A binder for this site on a MarR-family DNA-binding transcriptional regulator from Actinomycetota faces a mixed surface, where nonpolar side chains lie among glutamates and arginines. The chemical problem is to cover that surface while compensating the polar groups that lose their water.

Target sequence: MADADLKLLYRELVSLEIELWGGIEERLRAEYDLALTSFEVLHLLLRRPGRRIQDIAEEFSITVGGTSKVVDRLEAAGLCGRKANPNDRRSSIVELTPEGRKLVGGALRVFEEELELRIGSVISEESVREVTAVLRTLRAAGRALDAERRAAGRTPVAAVRAPKRPGRPTS

Starting minibinder, 82 residues: SFFEVFKSDDKEEMLLFAAQFFYRHFFPGTERGFKIGMKEVEKMSLEELIDLFKKSKEEVLSIDPGKEELLDELEEYILSIR

Backbone model:
């Protein structure tokens, strides 16, 4: 495979994701005064109630600190609230308010409409399925490679495994 | 460097990409990212983007210190646009 073709594919994947993010968010901000990250958190809470801050952070591969700030703002806006966790008093459960449920329902339609406008109307259903299958294959292979590397890093040699970068949260 | 594949002869294209990348990967969860959207950052001049980067770096690293290497590489990319 030509190196230039792989680099071009990588550039297109990164740029497309960023552009989708920006386009969807522009509309969410205009219609709901809502950052896309905020929408994603509210939508997760609708789909999977009873989430802790760390569960939310893990889902989105963002830091606990960043997640906590997003939740704080959503709580201040009356869209969610924190409740005591009966199974772990050191953490809180985050739940939608009735207002939050209503808002996320409207915002979800904007998200879905933007996906149709930017993807569904541009390429065929067959092309969407084909691209999805390719992306799933690449992601599965990448996870397998990462797992292989973690297992190899645990294989003993005379020296201890190289230390992880300081302070990076796991997702 | 991560950003080598995003270098081009088009400095406006590089500036737009740098602004978008900075917003997308470092602003979610920050105070500034709650208040402004990517569209506002896309309109910045190079000097405005450099200033935004410097003002944001401490907060970004306090939220996620693990991003320091990527953030340093992005800084070099932004400065290379001059």
């Amino acid at each position: 495979m030509a190196d230039a073709d792989l680099k071009l594919l990588y550039r297109e994947l990164v740029s497309l994701e960023i552009e989708l993010w920006g386009g969807i968010e522009e509309r969410l901000r205009a219609e709901y005064d809502l950052a896309l990250t905020s929408f994603e958190v509210l939508h997760l809470l609708l789909r999977r109630p009873g989430r802790r801050i760390q569960d939310i952070a893990e889902e989105f591969s963002i830091t606990v600190g960043g997640t906590s700030k997003v939740v704080d703002r959503l709580e201040a806006a009356g869209l969610c609230g924190r409740k005591a966790n009966p199974n772990d008093r050191r953490s809180s459960i985050v739940e939608l308010t009735p207002e939050g449920r209503k808002l996320v329902g409207g915002a979800l339609r904007v998200f879905e409409e933007e996906l149709e406008l930017r993807i569904g109307s541009v390429i065929s259903e067959e092309s969407v399925r084909e691209v999805t299958a390719v992306l799933r294959t690449l992601r599965a292979a990448g996870r397998a490679l990462d797992a292989e590397r973690r297992a190899a890093g645990r294989t003993p040699v005379a020296a201890v495994r190289a230390p992880k970068r300081p302070g990076r949260p796991t997702s | 460097s991560f950003f080598e594949v995003f270098k081009s002869d088009d400095k406006e294209e590089m500036l737009l990409f740098a602004a978008q990348f900075f917003y997308r990967h470092f602003f979610p969860g920050t105070e500034r990212g709650f208040k402004i959207g990517m569209k506002e950052v896309e309109k910045m001049s190079l000097e405005e983007l450099i200033d935004l980067f410097k003002k944001s770096k401490e907060e970004v690293l306090s939220i996620d210190p693990g991003k320091e290497e990527l953030l340093d590489e992005l800084e070099e990319y932004i400065l290379s646009i001059r």

All structures and binding effects here are computed, not measured, and may be mistaken. Each design is built on and compared with the best so far, called the template. Residues belong to the binder unless assigned to the target.

## Design 1: positions 5, 23 and 64

The substitutions are V to I at position 5, Y to F at position 23 and D to T at position 64. V5 rests on target K7, Y10 and R11, Y23 hydrogen-bonds to target E25 and R29, and D64 grazes target T63.

Predicted affinity holds steady, and the template stays. I5 adds a backbone hydrogen bond with target R11, while F23 loses both of tyrosine's hydrogen bonds. Gains and losses may cancel.

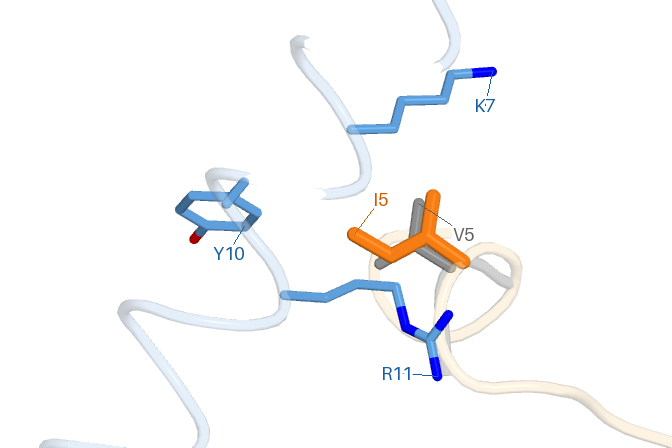
V to I at position 5 (old side chain gray, new orange) beside target K7, Y10 and R11 (blue). Throughout, dashed lines are the polar contacts of just the one model drawn; only those that persist from model to model count as bonds in the text.

## Design 2: positions 6, 33 and 38

This design combines F to W at position 6, G to W at position 33 and M to Y at position 38. F6 covers target Y10, R11 and V14, G33 makes a backbone hydrogen bond with target R29, and M38 meets target I18, W21 and G22.

Predicted affinity falls sharply, and all three are discarded. Each new ring finds contacts, but the binder shifts and loses others, including F17 against target V14. The combined bulk probably fits poorly.

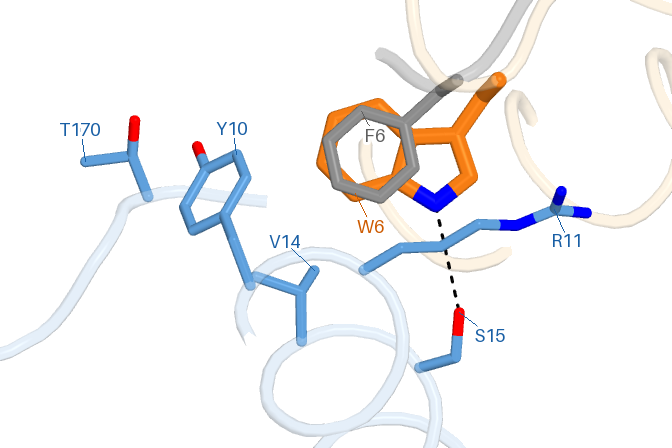
F to W at position 6, with target Y10, R11, V14 and S15.

## Design 3: position 63

I to S at position 63 alters a fourth-helix residue that has a backbone hydrogen bond with target T63.

The substitution is expected to reduce affinity greatly, so isoleucine stays. No reliable pose emerges. Serine has the same backbone, which suggests that the nonpolar side chain supports the local structure.

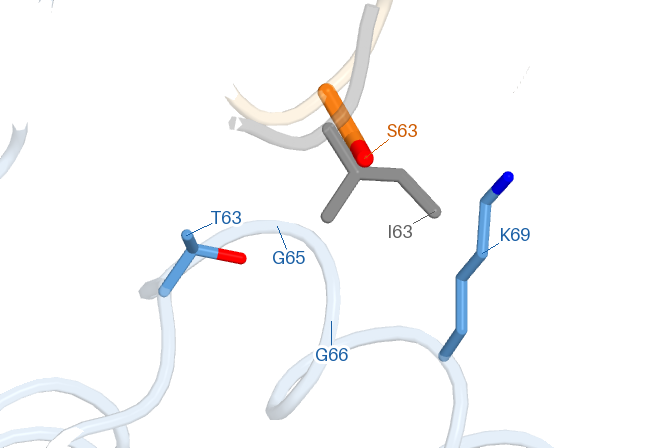
I to S at position 63, overlaid on the template's pose near target T63, G65, G66 and K69.

## Design 4: position 60

In the same helix, V to I at position 60 enlarges a residue with no lasting target contact.

Predicted affinity rises, and this becomes the template. I60 also lacks a stable contact, so the interface offers no explanation. Better packing within the binder is one possibility.

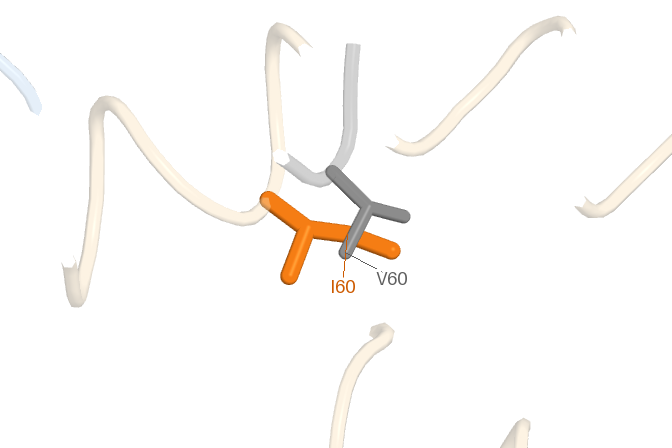
V to I at position 60, with no target residue near enough to show.

## Design 5: position 36

I to V at position 36 shortens a loop residue joined to target R29 by a backbone hydrogen bond.

Expected affinity is about the same, and the template stands. The bond survives, plausibly because it does not need the missing carbon.

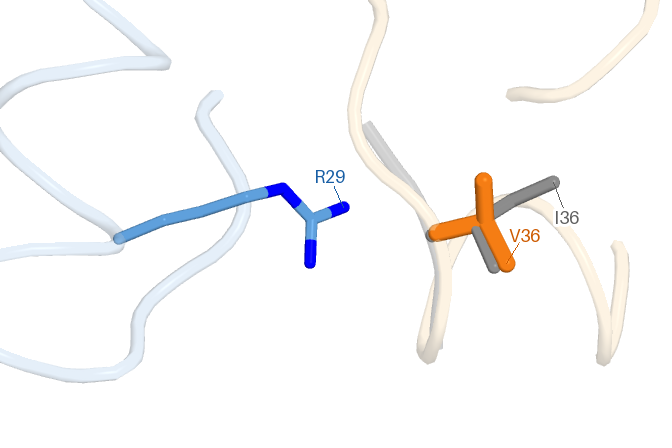
I to V at position 36, beside target R29.

## Design 6: positions 2, 17 and 34

Three rings are replaced: F to I at position 2, F to G at position 17 and F to M at position 34. They lie against target Y10, V14 and R73, respectively.

The combination is expected to hurt and is dropped. M34 preserves its contacts, but I2 only brushes target Y10 and G17 leaves target V14. Lost nonpolar coverage is a likely cause.

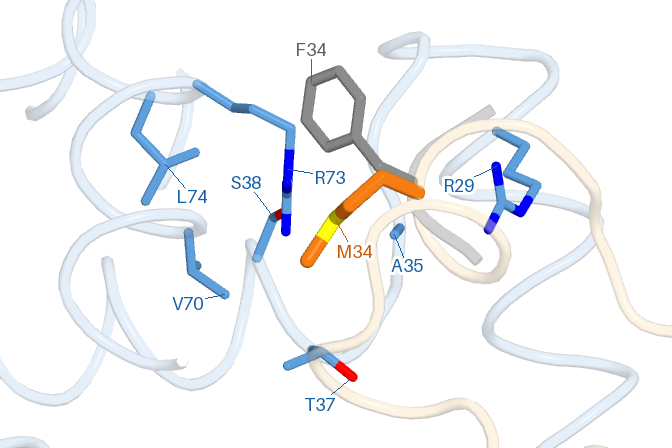
F to M at position 34, with target residues including R29 and R73.

## Design 7: position 17

F to H at position 17 changes the first-helix ring that covers target V14.

Predicted affinity falls, so F17 remains. Histidine hardly reaches the valine, and F6 loses target Y10. A smaller, more polar ring seems a poorer partner for this hydrocarbon surface.

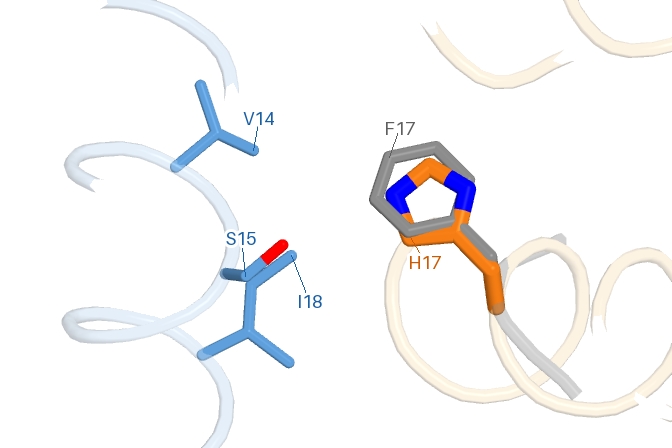
F to H at position 17, near target V14, S15 and I18.

## Design 8: positions 8, 20 and 29

Next come S to E at position 8, Q to K at position 20 and G to F at position 29. S8 has no persistent target contact, Q20 leans on target I18, and loop residue G29 makes a backbone hydrogen bond with target R73.

Together they are expected to enhance affinity, and all enter the template. The old contacts persist, K20 adds a salt bridge to target E19, and F29 nestles against target T37, F60, I62 and V70. E8 remains unengaged. Charge pairing and nonpolar burial could both contribute, though this design cannot separate them.

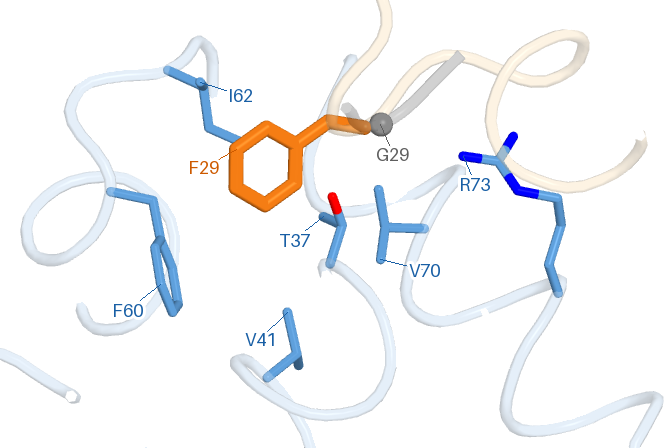
G to F at position 29, among target T37, V41, F60, I62, V70 and R73.

## Design 9: position 29

F to Q at position 29 puts an amide in place of the ring touching target T37, F60, I62 and V70.

This is expected to reduce affinity, and F29 is retained. Glutamine keeps the backbone bond with target R73 but loses the packing, implying that the ring itself contributes.

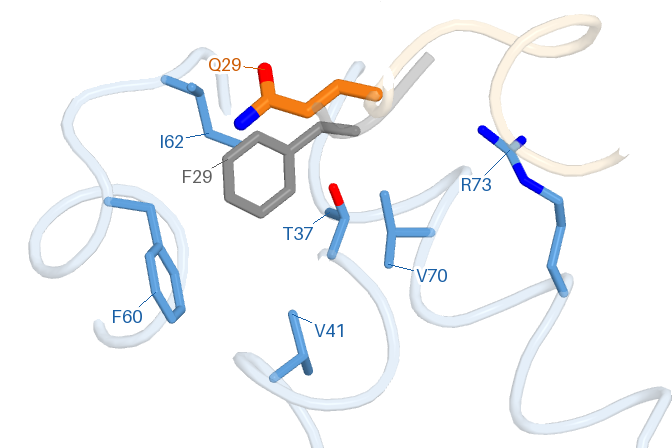
F to Q at position 29, facing target T37, F60, I62 and V70.

## Design 10: positions 17, 29 and 31

The substitutions are F to L at position 17, F to H at position 29 and E to L at position 31. F17 covers target V14, F29 occupies the patch around target F60, and E31 skims target R73.

Predicted affinity drops, leaving the template unchanged. L31 settles against target R73, but L17 loses target V14 and H29 loses target F60. Those losses probably outweigh the gain.

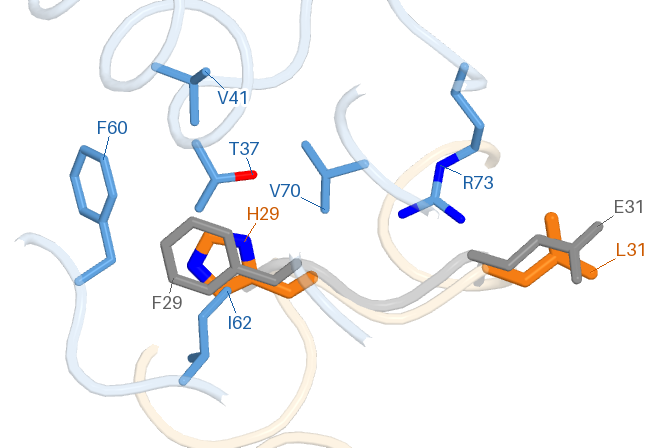
F to H at position 29 and E to L at position 31, with target T37, F60, I62, V70 and R73.

## Design 11: positions 36, 63 and 64

This design joins I to K at position 36, I to L at position 63 and D to P at position 64. I36 and I63 make backbone hydrogen bonds with target R29 and T63, respectively. I63 also contacts target I62, while D64 grazes target S61 and R161.

A large fall in affinity is predicted, and none is kept. Both bonds remain, L63 moves from target I62 to G66, and P65 loses target T63. These modest changes hardly explain the fall. Proline may strain the loop, or lysine may repel target R29.

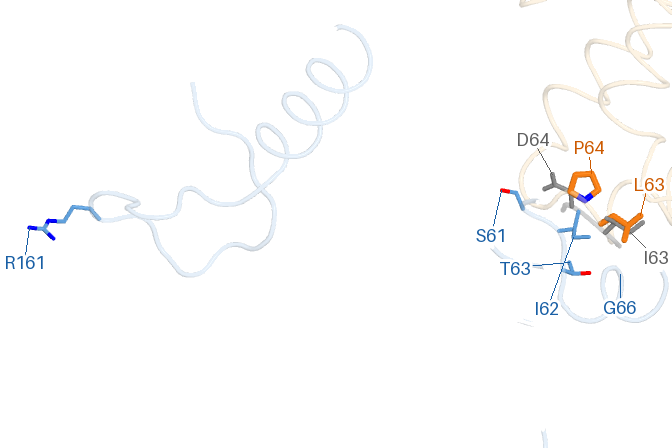
I to L at position 63 and D to P at position 64, near target S61, I62, T63, G66 and R161.

## Design 12: position 24

R to E at position 24 reverses a first-helix charge. R24 forms a salt bridge with target E17 and lies along target I18 and W21.

The reversal is expected to hurt, so arginine stays. E24 preserves that packing but brings negative charge close to target E17, probably turning attraction into repulsion.

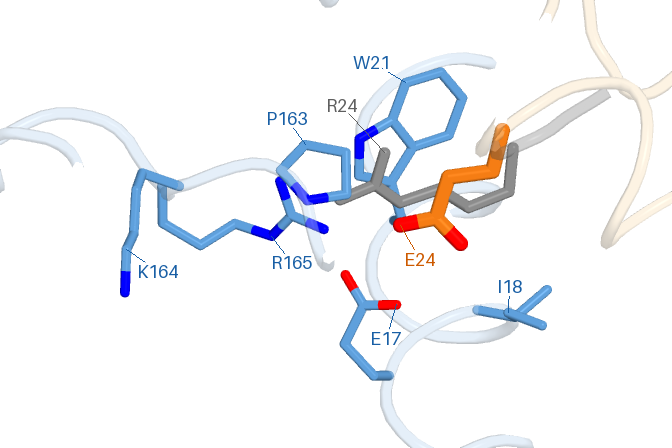
R to E at position 24, beside target E17, I18 and W21.

## Design 13: position 36

I to V at position 36 recurs on the current template, where I36 still has its backbone bond with target R29.

Predicted affinity is essentially unchanged, and I36 stays. The bond again persists, suggesting that either branched side chain serves.

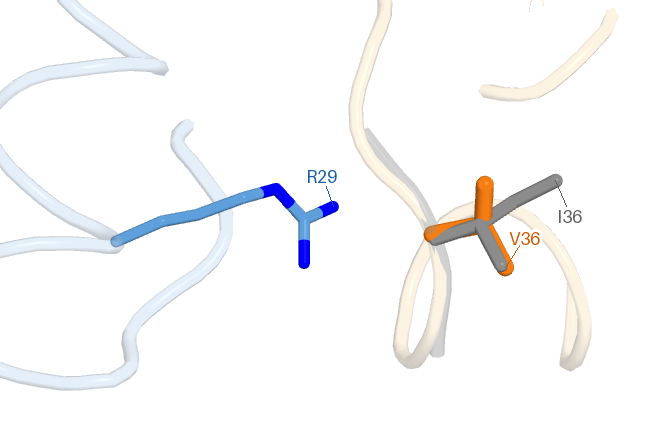
I to V at position 36, next to target R29.

## Design 14: position 34

F to G at position 34 removes a second-helix side chain resting on target R73. F34 also has a backbone hydrogen bond with target R29.

Little change in affinity is expected, and the template stands. Glycine loses the packing but keeps the bond, so this ring appears dispensable. That points toward positions 2 and 17 as the trouble in design 6.

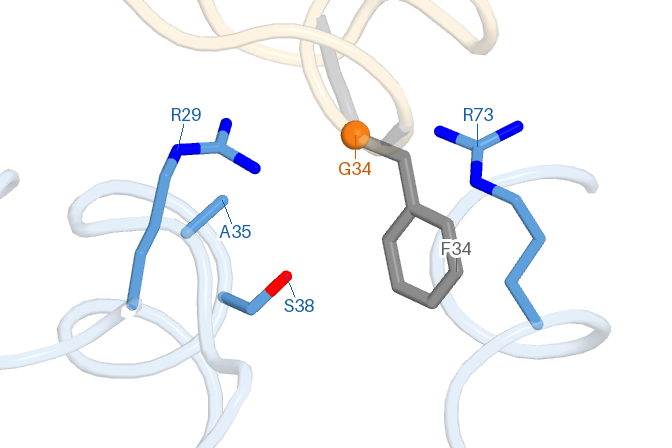
F to G at position 34, with target R29, A35, S38 and R73.

## Design 15: positions 17, 24 and 28

Here F to W at position 17 accompanies R to D at position 24 and P to F at position 28. F17 touches target V14, R24 pairs with target E17, and P28 meets target W21 and T37.

Predicted affinity falls, and the design is set aside. W17 hydrogen-bonds to target S15, D24 pairs with target R165 and R168, and F28 reaches target P166. These gains apparently cannot offset lost packing on target V14 and W21, plus a like charge beside target E17.

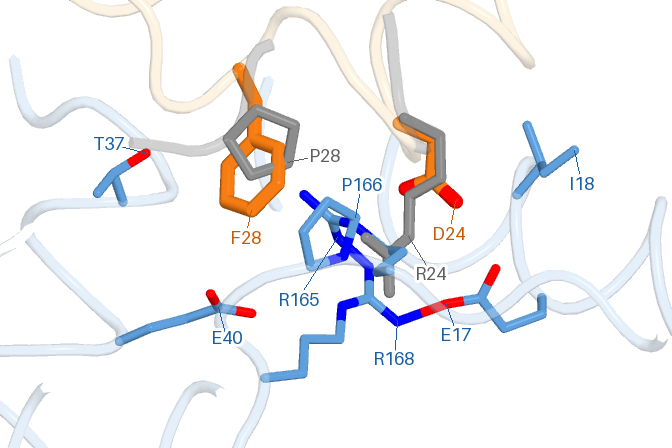
R to D at position 24 and P to F at position 28, with target E17, T37, R165, P166 and R168.

## What the predictions favor

Design 8 is the best overall, with predicted affinity far above the start and a confidently modelled interface. It carries the new residues E8, K20, F29 and I60.

Final sequence: SFFEVFKEDDKEEMLLFAAKFFYRHFFPFTERGFKIGMKEVEKMSLEELIDLFKKSKEEILSIDPGKEELLDELEEYILSIR

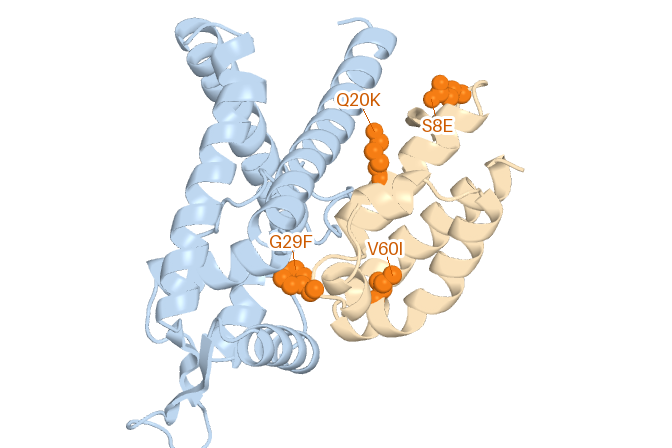
The final complex, with the target pale blue, the binder pale orange and the substituted side chains as orange spheres.

The predictions favor phenylalanine at two nonpolar sites: position 17 over target V14, and position 29 against target F60, I62 and V70. They also favor positive charge facing the target's glutamates, with R24 at target E17 and, less certainly, K20 at target E19. Isoleucine is preferred at position 63 and, away from the interface, at position 60.

F2, V5, F6, F21 and M38 extend the nonpolar coverage, though none is tested alone. Positions 33, 34 and 36 hold target R29 through backbone hydrogen bonds, and the latter two tolerate smaller residues.

The predictions argue against polar replacements at positions 17, 29 and 63, and against acids at position 24. Simultaneous enlargement at positions 6, 33 and 38 is also disfavored, as is the combination of K36, L63 and P64.